# Mutating a minibinder against a bacterial sorting domain protein

A strand phenylalanine offers its aromatic ring at this binding site, among other nonpolar residues and a scattering of charged ones. The target is a bacterial protein containing a secretion system C-terminal sorting domain, possibly shown here as a single domain.

Target sequence: MPDQFSLHPVWPNPFNASATVTVDLPEASDLSVTVFGLDGREVAVLTQGYRPAGSHNLHFNGEGLATGVYFVQATTGDNQTIVRKVTLLK

Starting binder, 93 residues: NKIKEILRKLLEYLEELDIDENKENIKILDDEDTEDDFNEEQAAEVLKEAKEIYEKYKKTSKKDKRFEILLRIAVFKFILKLFLKQLEKKEKQ

Computed backbone of the complex, before any changes:
Amino acid sequence: MPDQFSLHPVWPNPFNASATVTVDLPEASDLSVTVFGLDGREVAVLTQGYRPAGSHNLHFNGEGLATGVYFVQATTGDNQTIVRKVTLLK
Amino acid sequence: NKIKEILRKLLEYLEELDIDENKENIKILDDEDTEDDFNEEQAAEVLKEAKEIYEKYKKTSKKDKRFEILLRIAVFKFILKLFLKQLEKKEKQ
């Protein structure tokens, strides 16, 4: 069981087609994981809803997106938020 | 550089809002340098969006200031810093 809320480094990074996003939840919580571009516009929702404690592996599919920098945002039900920069390189 | 001055001035405005991301439970993690070379269209979009959230924050009453607004300001401060860092790298080359 994880002992703290964390967003792991996105793997691979850079990625060319898809990447794995891993979130650790120390206790059950609502979890929102979204991806947005440099202009702040949301390009993907990887998960939204209640999740048990543990490590959660999510899939980010970049096939419809342009090469560039994106941001993965993970937010818990009590608004703890981690954002990580990731690069799509096609 | 005129774009650099506009970016710096807007970042100064956002920094003056005195939003402490740690107190708001916001972390923004950057694991590597990005060699992103922004173009005028991307810069214009980022400046527009950052100005809009700044104006929204200034017009929102203290009791209505929501976590979402504070988070977007934090993210745009980070993005503006990325652009400035990129421009400073180019000037030293």

Every structure and binding outcome here is computed, and none is measured. Each candidate is compared with the parent sequence, the best design so far. Mutated positions always belong to the binder.

## D to G at position 31, F to W at 67, L to F at 71

Loop residue D31 forms a salt bridge with target R84, while F67 and L71, on the third helix, touch target N79 and T81. How does the trio of mutations fare?

Prediction: The candidate scores far below the parent sequence and cannot be placed reliably. The missing charge, the larger rings or both could be responsible.

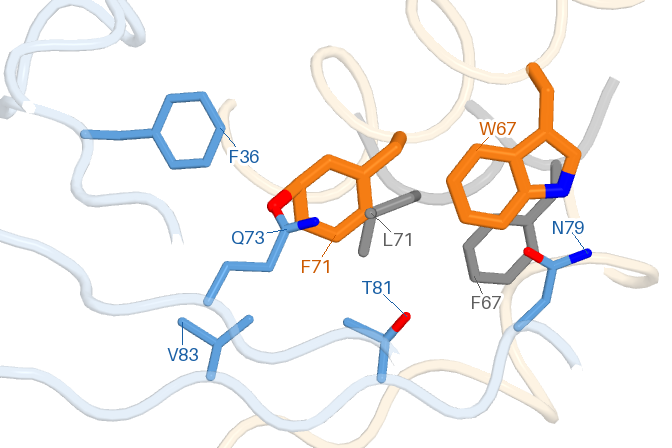
Positions 67 (F to W) and 71 (L to F) near target Q73, N79 and T81, with old side chains gray, new ones orange and target residues blue. Here and below, any dashes link polar atoms that lie close in one sampled model; the text counts only contacts that most of the models share.

## F to H at position 76

F76, on the third helix, rests against target D39. Does a more polar ring suit this spot?

Prediction: The effect is negative. H76 only grazes target L38, and binder F83 loses contact with that leucine. Histidine probably covers this target loop less well.

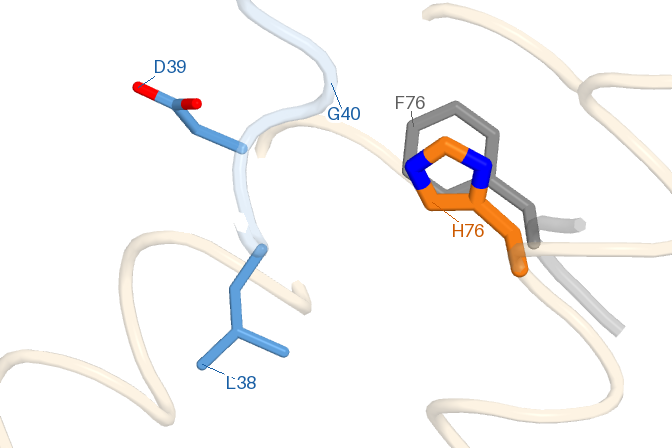
F to H at position 76, beside target L38, D39 and G40.

## E to G at position 32, Q to E at 42

Loop residue E32 brushes target N13, P14, K85 and T87. Q42, on the second helix, skims target L38. What follows from changing such light contacts?

Prediction: The modelled interface deteriorates. G32 has no lasting contact, and E42 settles against target L38 while binder F83 leaves it. A charge may be a poor partner for leucine, though the glycine could also contribute.

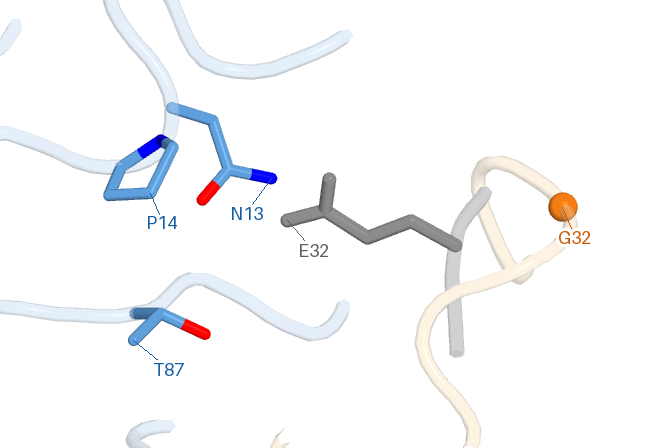
E to G at position 32, near target N13, P14 and T87.

## F to Y at positions 67 and 83

F67 touches target N79, and F83 touches target L38. What does a hydroxyl on each ring do?

Prediction: The pair is expected to impair binding. Y67 gains hydrogen bonds to target T81 and the N79 backbone, but Y83 disengages. The lost nonpolar contact plausibly outweighs the new bonds.

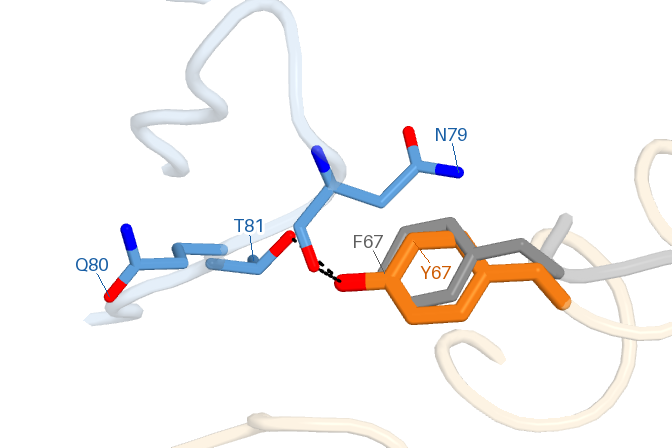
F to Y at position 67, with target N79, Q80 and T81.

## D to W at position 31

D31 pairs with target R84. Can an aromatic ring take over from the acid?

Prediction: The effect is strongly negative, and no dependable bound arrangement emerges. Both this tryptophan and the earlier glycine remove the charge, which suggests that the salt bridge helps position the binder.

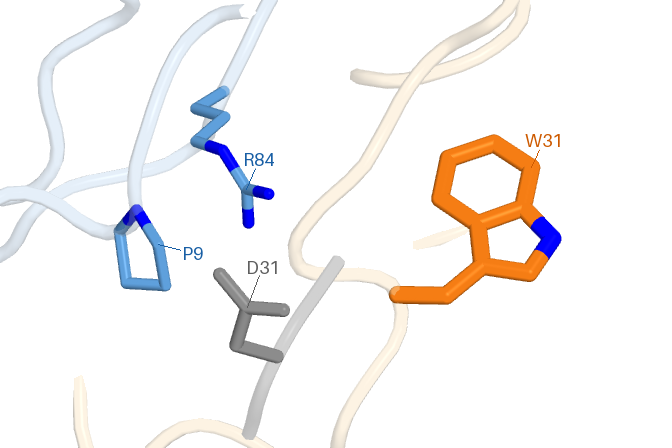
D to W at position 31, laid onto the earlier design's pose near target P9 and R84.

## D to I at position 36, V to L at 75

Loop residue D36 lies against target V69, and V75, on the third helix, meets target F36. How does the site respond to isoleucine and leucine?

Prediction: The modelled interface improves, and this candidate becomes the parent sequence. I36 keeps the contact with target V69, while L75 reaches both target F36 and F71. Replacing a charge beside valine and extending toward the rings are both plausible gains, but their shares are unknown.

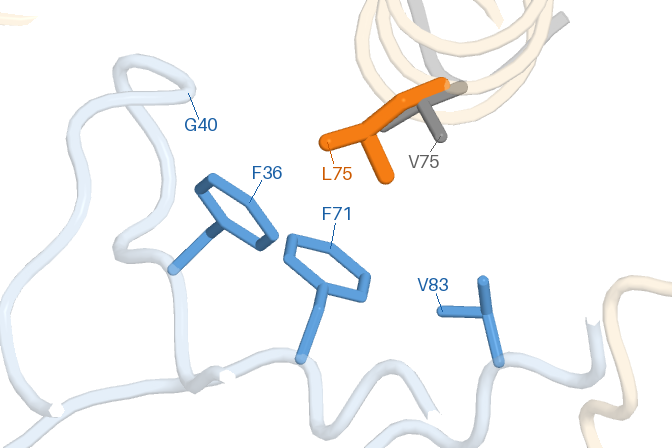
V to L at position 75, among target F36, G40, F71 and V83.

## I to H at position 26

I26 sits in the binder's strand, only just reaching target T81. What happens with histidine here?

Prediction: This candidate scores below the parent sequence. H26 lies closer against target T81, and binder E49 and F78 gain contacts, while binder L71 loses target Q73. These shifts give no clear explanation, although isoleucine generally favors strands more than histidine does.

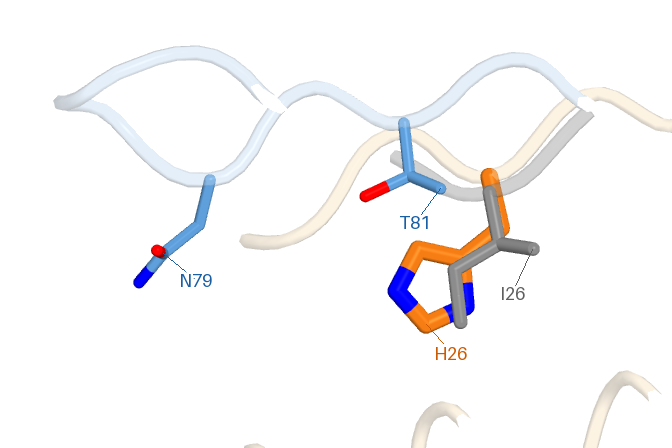
I to H at position 26, near target N79 and T81.

## I to T at position 26, I to W at 79

I26 has slight contact with target T81, and I79, on the third helix, nestles against target L38 and F71. Does the interface accommodate one smaller residue and one larger?

Prediction: The modelled interface deteriorates sharply, leaving the binder's placement uncertain. Tryptophan may crowd a snug space, but the threonine cannot be ruled out.

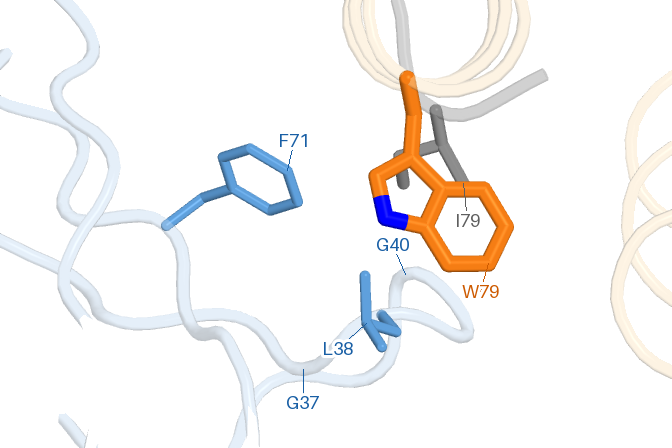
I to W at position 79, with target G37, L38, G40 and F71.

## T to L at position 34, F to M at 67, L to H at 82

Loop residue T34 hydrogen-bonds to target K85, F67 touches target N79, and L82, on the third helix, contacts target F71. What is the combined effect?

Prediction: The candidate falls far below the parent sequence, with no trustworthy model of the complex. Losing the threonine hydroxyl or putting a polar ring beside target F71 could each hurt, as could the methionine.

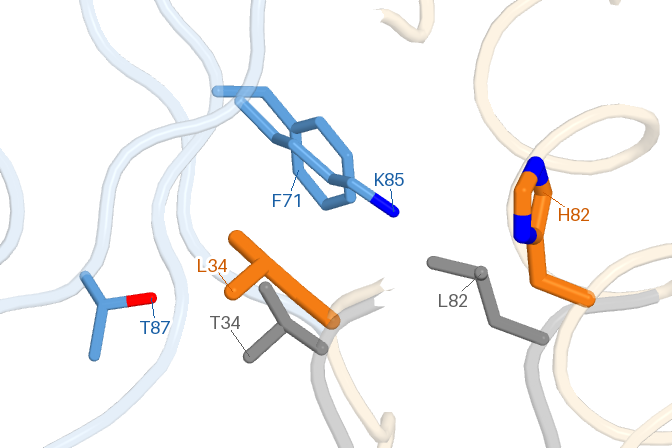
Positions 34 (T to L) and 82 (L to H), near target F71, K85 and T87.

## L to I at position 29

L29, just past the binder's strand, touches target I82 and R84 and makes a backbone hydrogen bond with target V83. Does moving the side chain's branch matter?

Prediction: The effect is positive, and I29 is carried forward. It keeps the same partners, while binder F78 gains contact with target K85. Branching near the backbone may favor the extended shape needed for strand pairing.

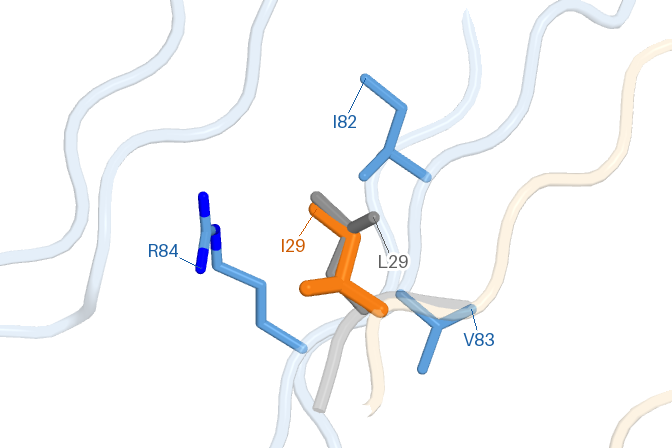
L to I at position 29, alongside target I82, V83 and R84.

## F to H at position 76 in the updated parent sequence

F76 now lies against target D39 and G40. How does histidine fare in this setting?

Prediction: It is again expected to impair binding. H76 only skims those residues, and binder I36, L71 and F83 lose contacts with target V69, Q73 and L38, respectively. Phenylalanine seems to help seat the surrounding interface.

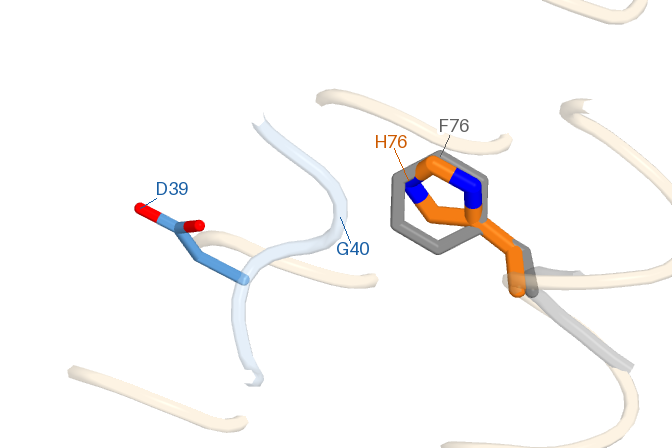
F to H at position 76, next to target D39 and G40.

## N to K at position 25

N25, just before the binder's strand, touches target Q80 and shares a backbone hydrogen bond with target T81. What does a positive charge do here?

Prediction: The effect is roughly neutral, and the parent sequence stays. K25 keeps both interactions, probably because the backbone does much of the work.

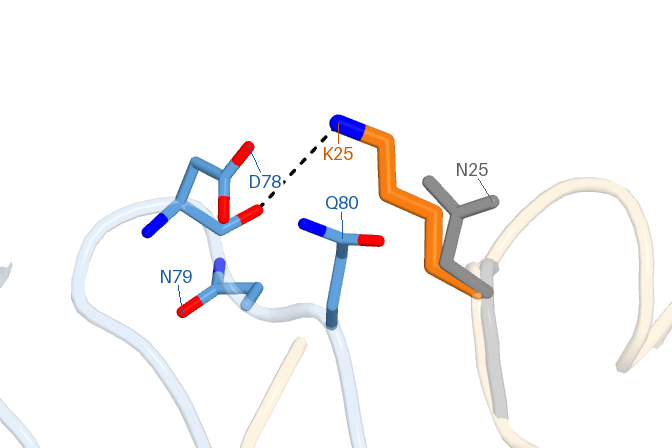
N to K at position 25, near target D78, N79 and Q80.

## I to W at position 28, E to M at 49, L to E at 75

Strand residue I28 touches target V83, and E49, on the second helix, forms a salt bridge with target R41. L75 spans target F36 and F71. Where do these mutations leave the candidate?

Prediction: It scores far below the parent sequence. W28 and M49 keep their neighbors, but the salt bridge is gone. E75 hydrogen-bonds to target Q73 and loses target F71, and binder I36, F76 and F78 also shed contacts. A charge among aromatic rings is a likely cost, though it is not tested alone.

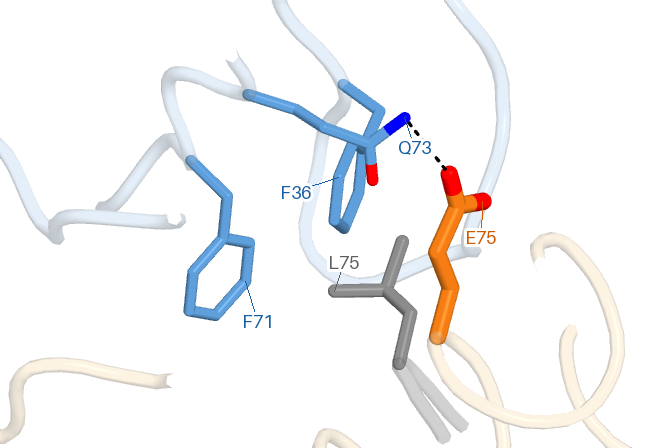
L to E at position 75, with target F36, F71 and Q73.

## E to M at position 5, V to L at 46, L to R at 71

E5, on the first helix, makes no lasting contact with the target. V46, on the second, touches target D39, and L71 meets target Q73 and T81. What comes of changing all three helices?

Prediction: The combination is expected to improve binding and becomes the parent sequence. M5 stays off the interface and L46 keeps target D39. R71 lies along target T75 and T81 and hydrogen-bonds to target N79. Binder R72 gains target F36, while binder F76 loses target D39. Arginine's long, polar-tipped side chain plausibly suits this polar patch, but the credit is shared.

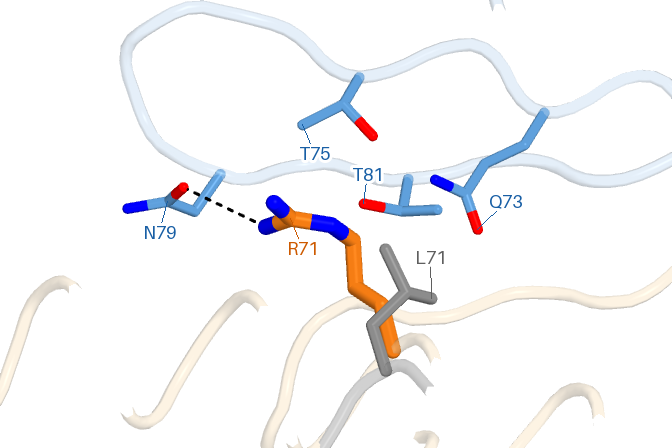
L to R at position 71, among target Q73, T75, N79 and T81.

## N to K at position 25, K to V at 77

N25 still meets target Q80 and the T81 backbone. K77, on the third helix, has no regular target partner. How do the two mutations behave together?

Prediction: The effect is negative. K25 keeps its backbone bond but shifts to target N79 and the D78 backbone, and V77 stays out of contact. Since K25 was neutral earlier, valine's low helix preference is a possible cause, although the parent sequence has also changed.

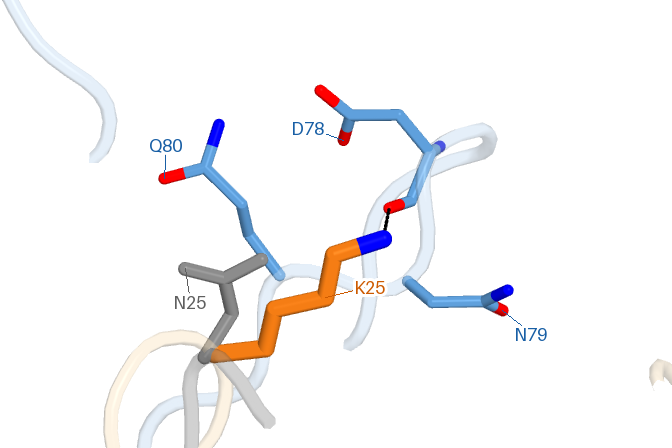
N to K at position 25, beside target D78, N79 and Q80.

## E to N at position 24, E to K at 45, F to D at 78

Loop residue E24 grazes target N79. E45, on the second helix, contacts target D39 and R41, and F78 lies against target F71 and K85. What does redistributing charge do?

Prediction: The modelled interface deteriorates greatly. N24 still grazes target N79, K45 only brushes target D39, and D78 disengages. Binder E32 and T34 lose contacts with target K85, and binder L82 leaves target F71. Removing the ring probably weakens the nonpolar cluster, and target R41 may repel K45.

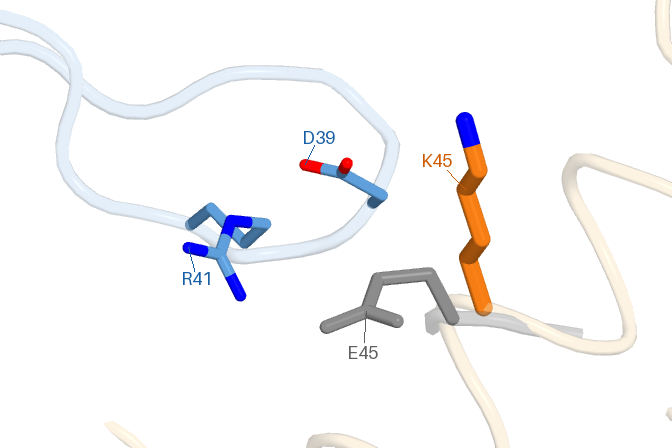
E to K at position 45, near target D39 and R41.

## What the target wants from a binder

The best design carries M5, I29, I36, L46, R71 and L75, and its confidently predicted interface scores far above the starting one.

Final binder: NKIKMILRKLLEYLEELDIDENKENIKIIDDEDTEIDFNEEQAAELLKEAKEIYEKYKKTSKKDKRFEILRRIALFKFILKLFLKQLEKKEKQ

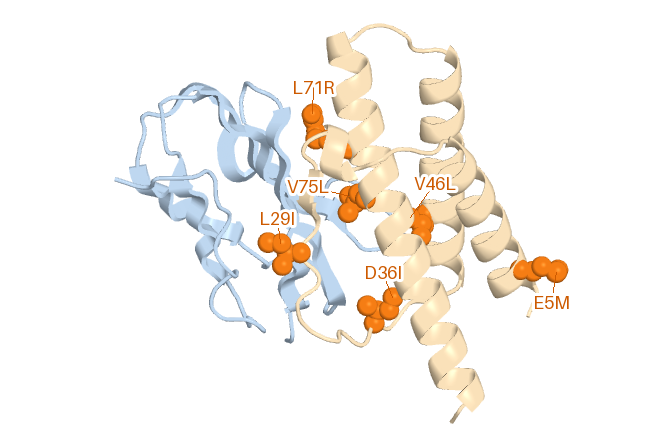
The whole final complex, with the target pale blue, the binder pale orange and side chains that differ from the start as orange spheres.

The predictions favor a binder whose positions 25 to 29 pair by backbone with the target strand at T81 and V83, with isoleucine at 26 and 29. They also favor nonpolar cover for target F36, L38, V69 and F71, supplied by binder I36, L75, F78, I79, L82 and F83, with F76 against the adjoining target loop.

Around that center, the favored designs keep binder D31 paired with target R84, binder D30 and T34 at target K85, and binder glutamates near target R41. Binder R71 reaches the polar patch at target N79.

The predictions argue against tryptophan at 31 and histidine at 26 or 76, each tested alone. Less certainly, because the mutations come in groups, they disfavor charged or polar residues in the nonpolar cluster and extra bulk at 79, even where a new hydrogen bond is on offer.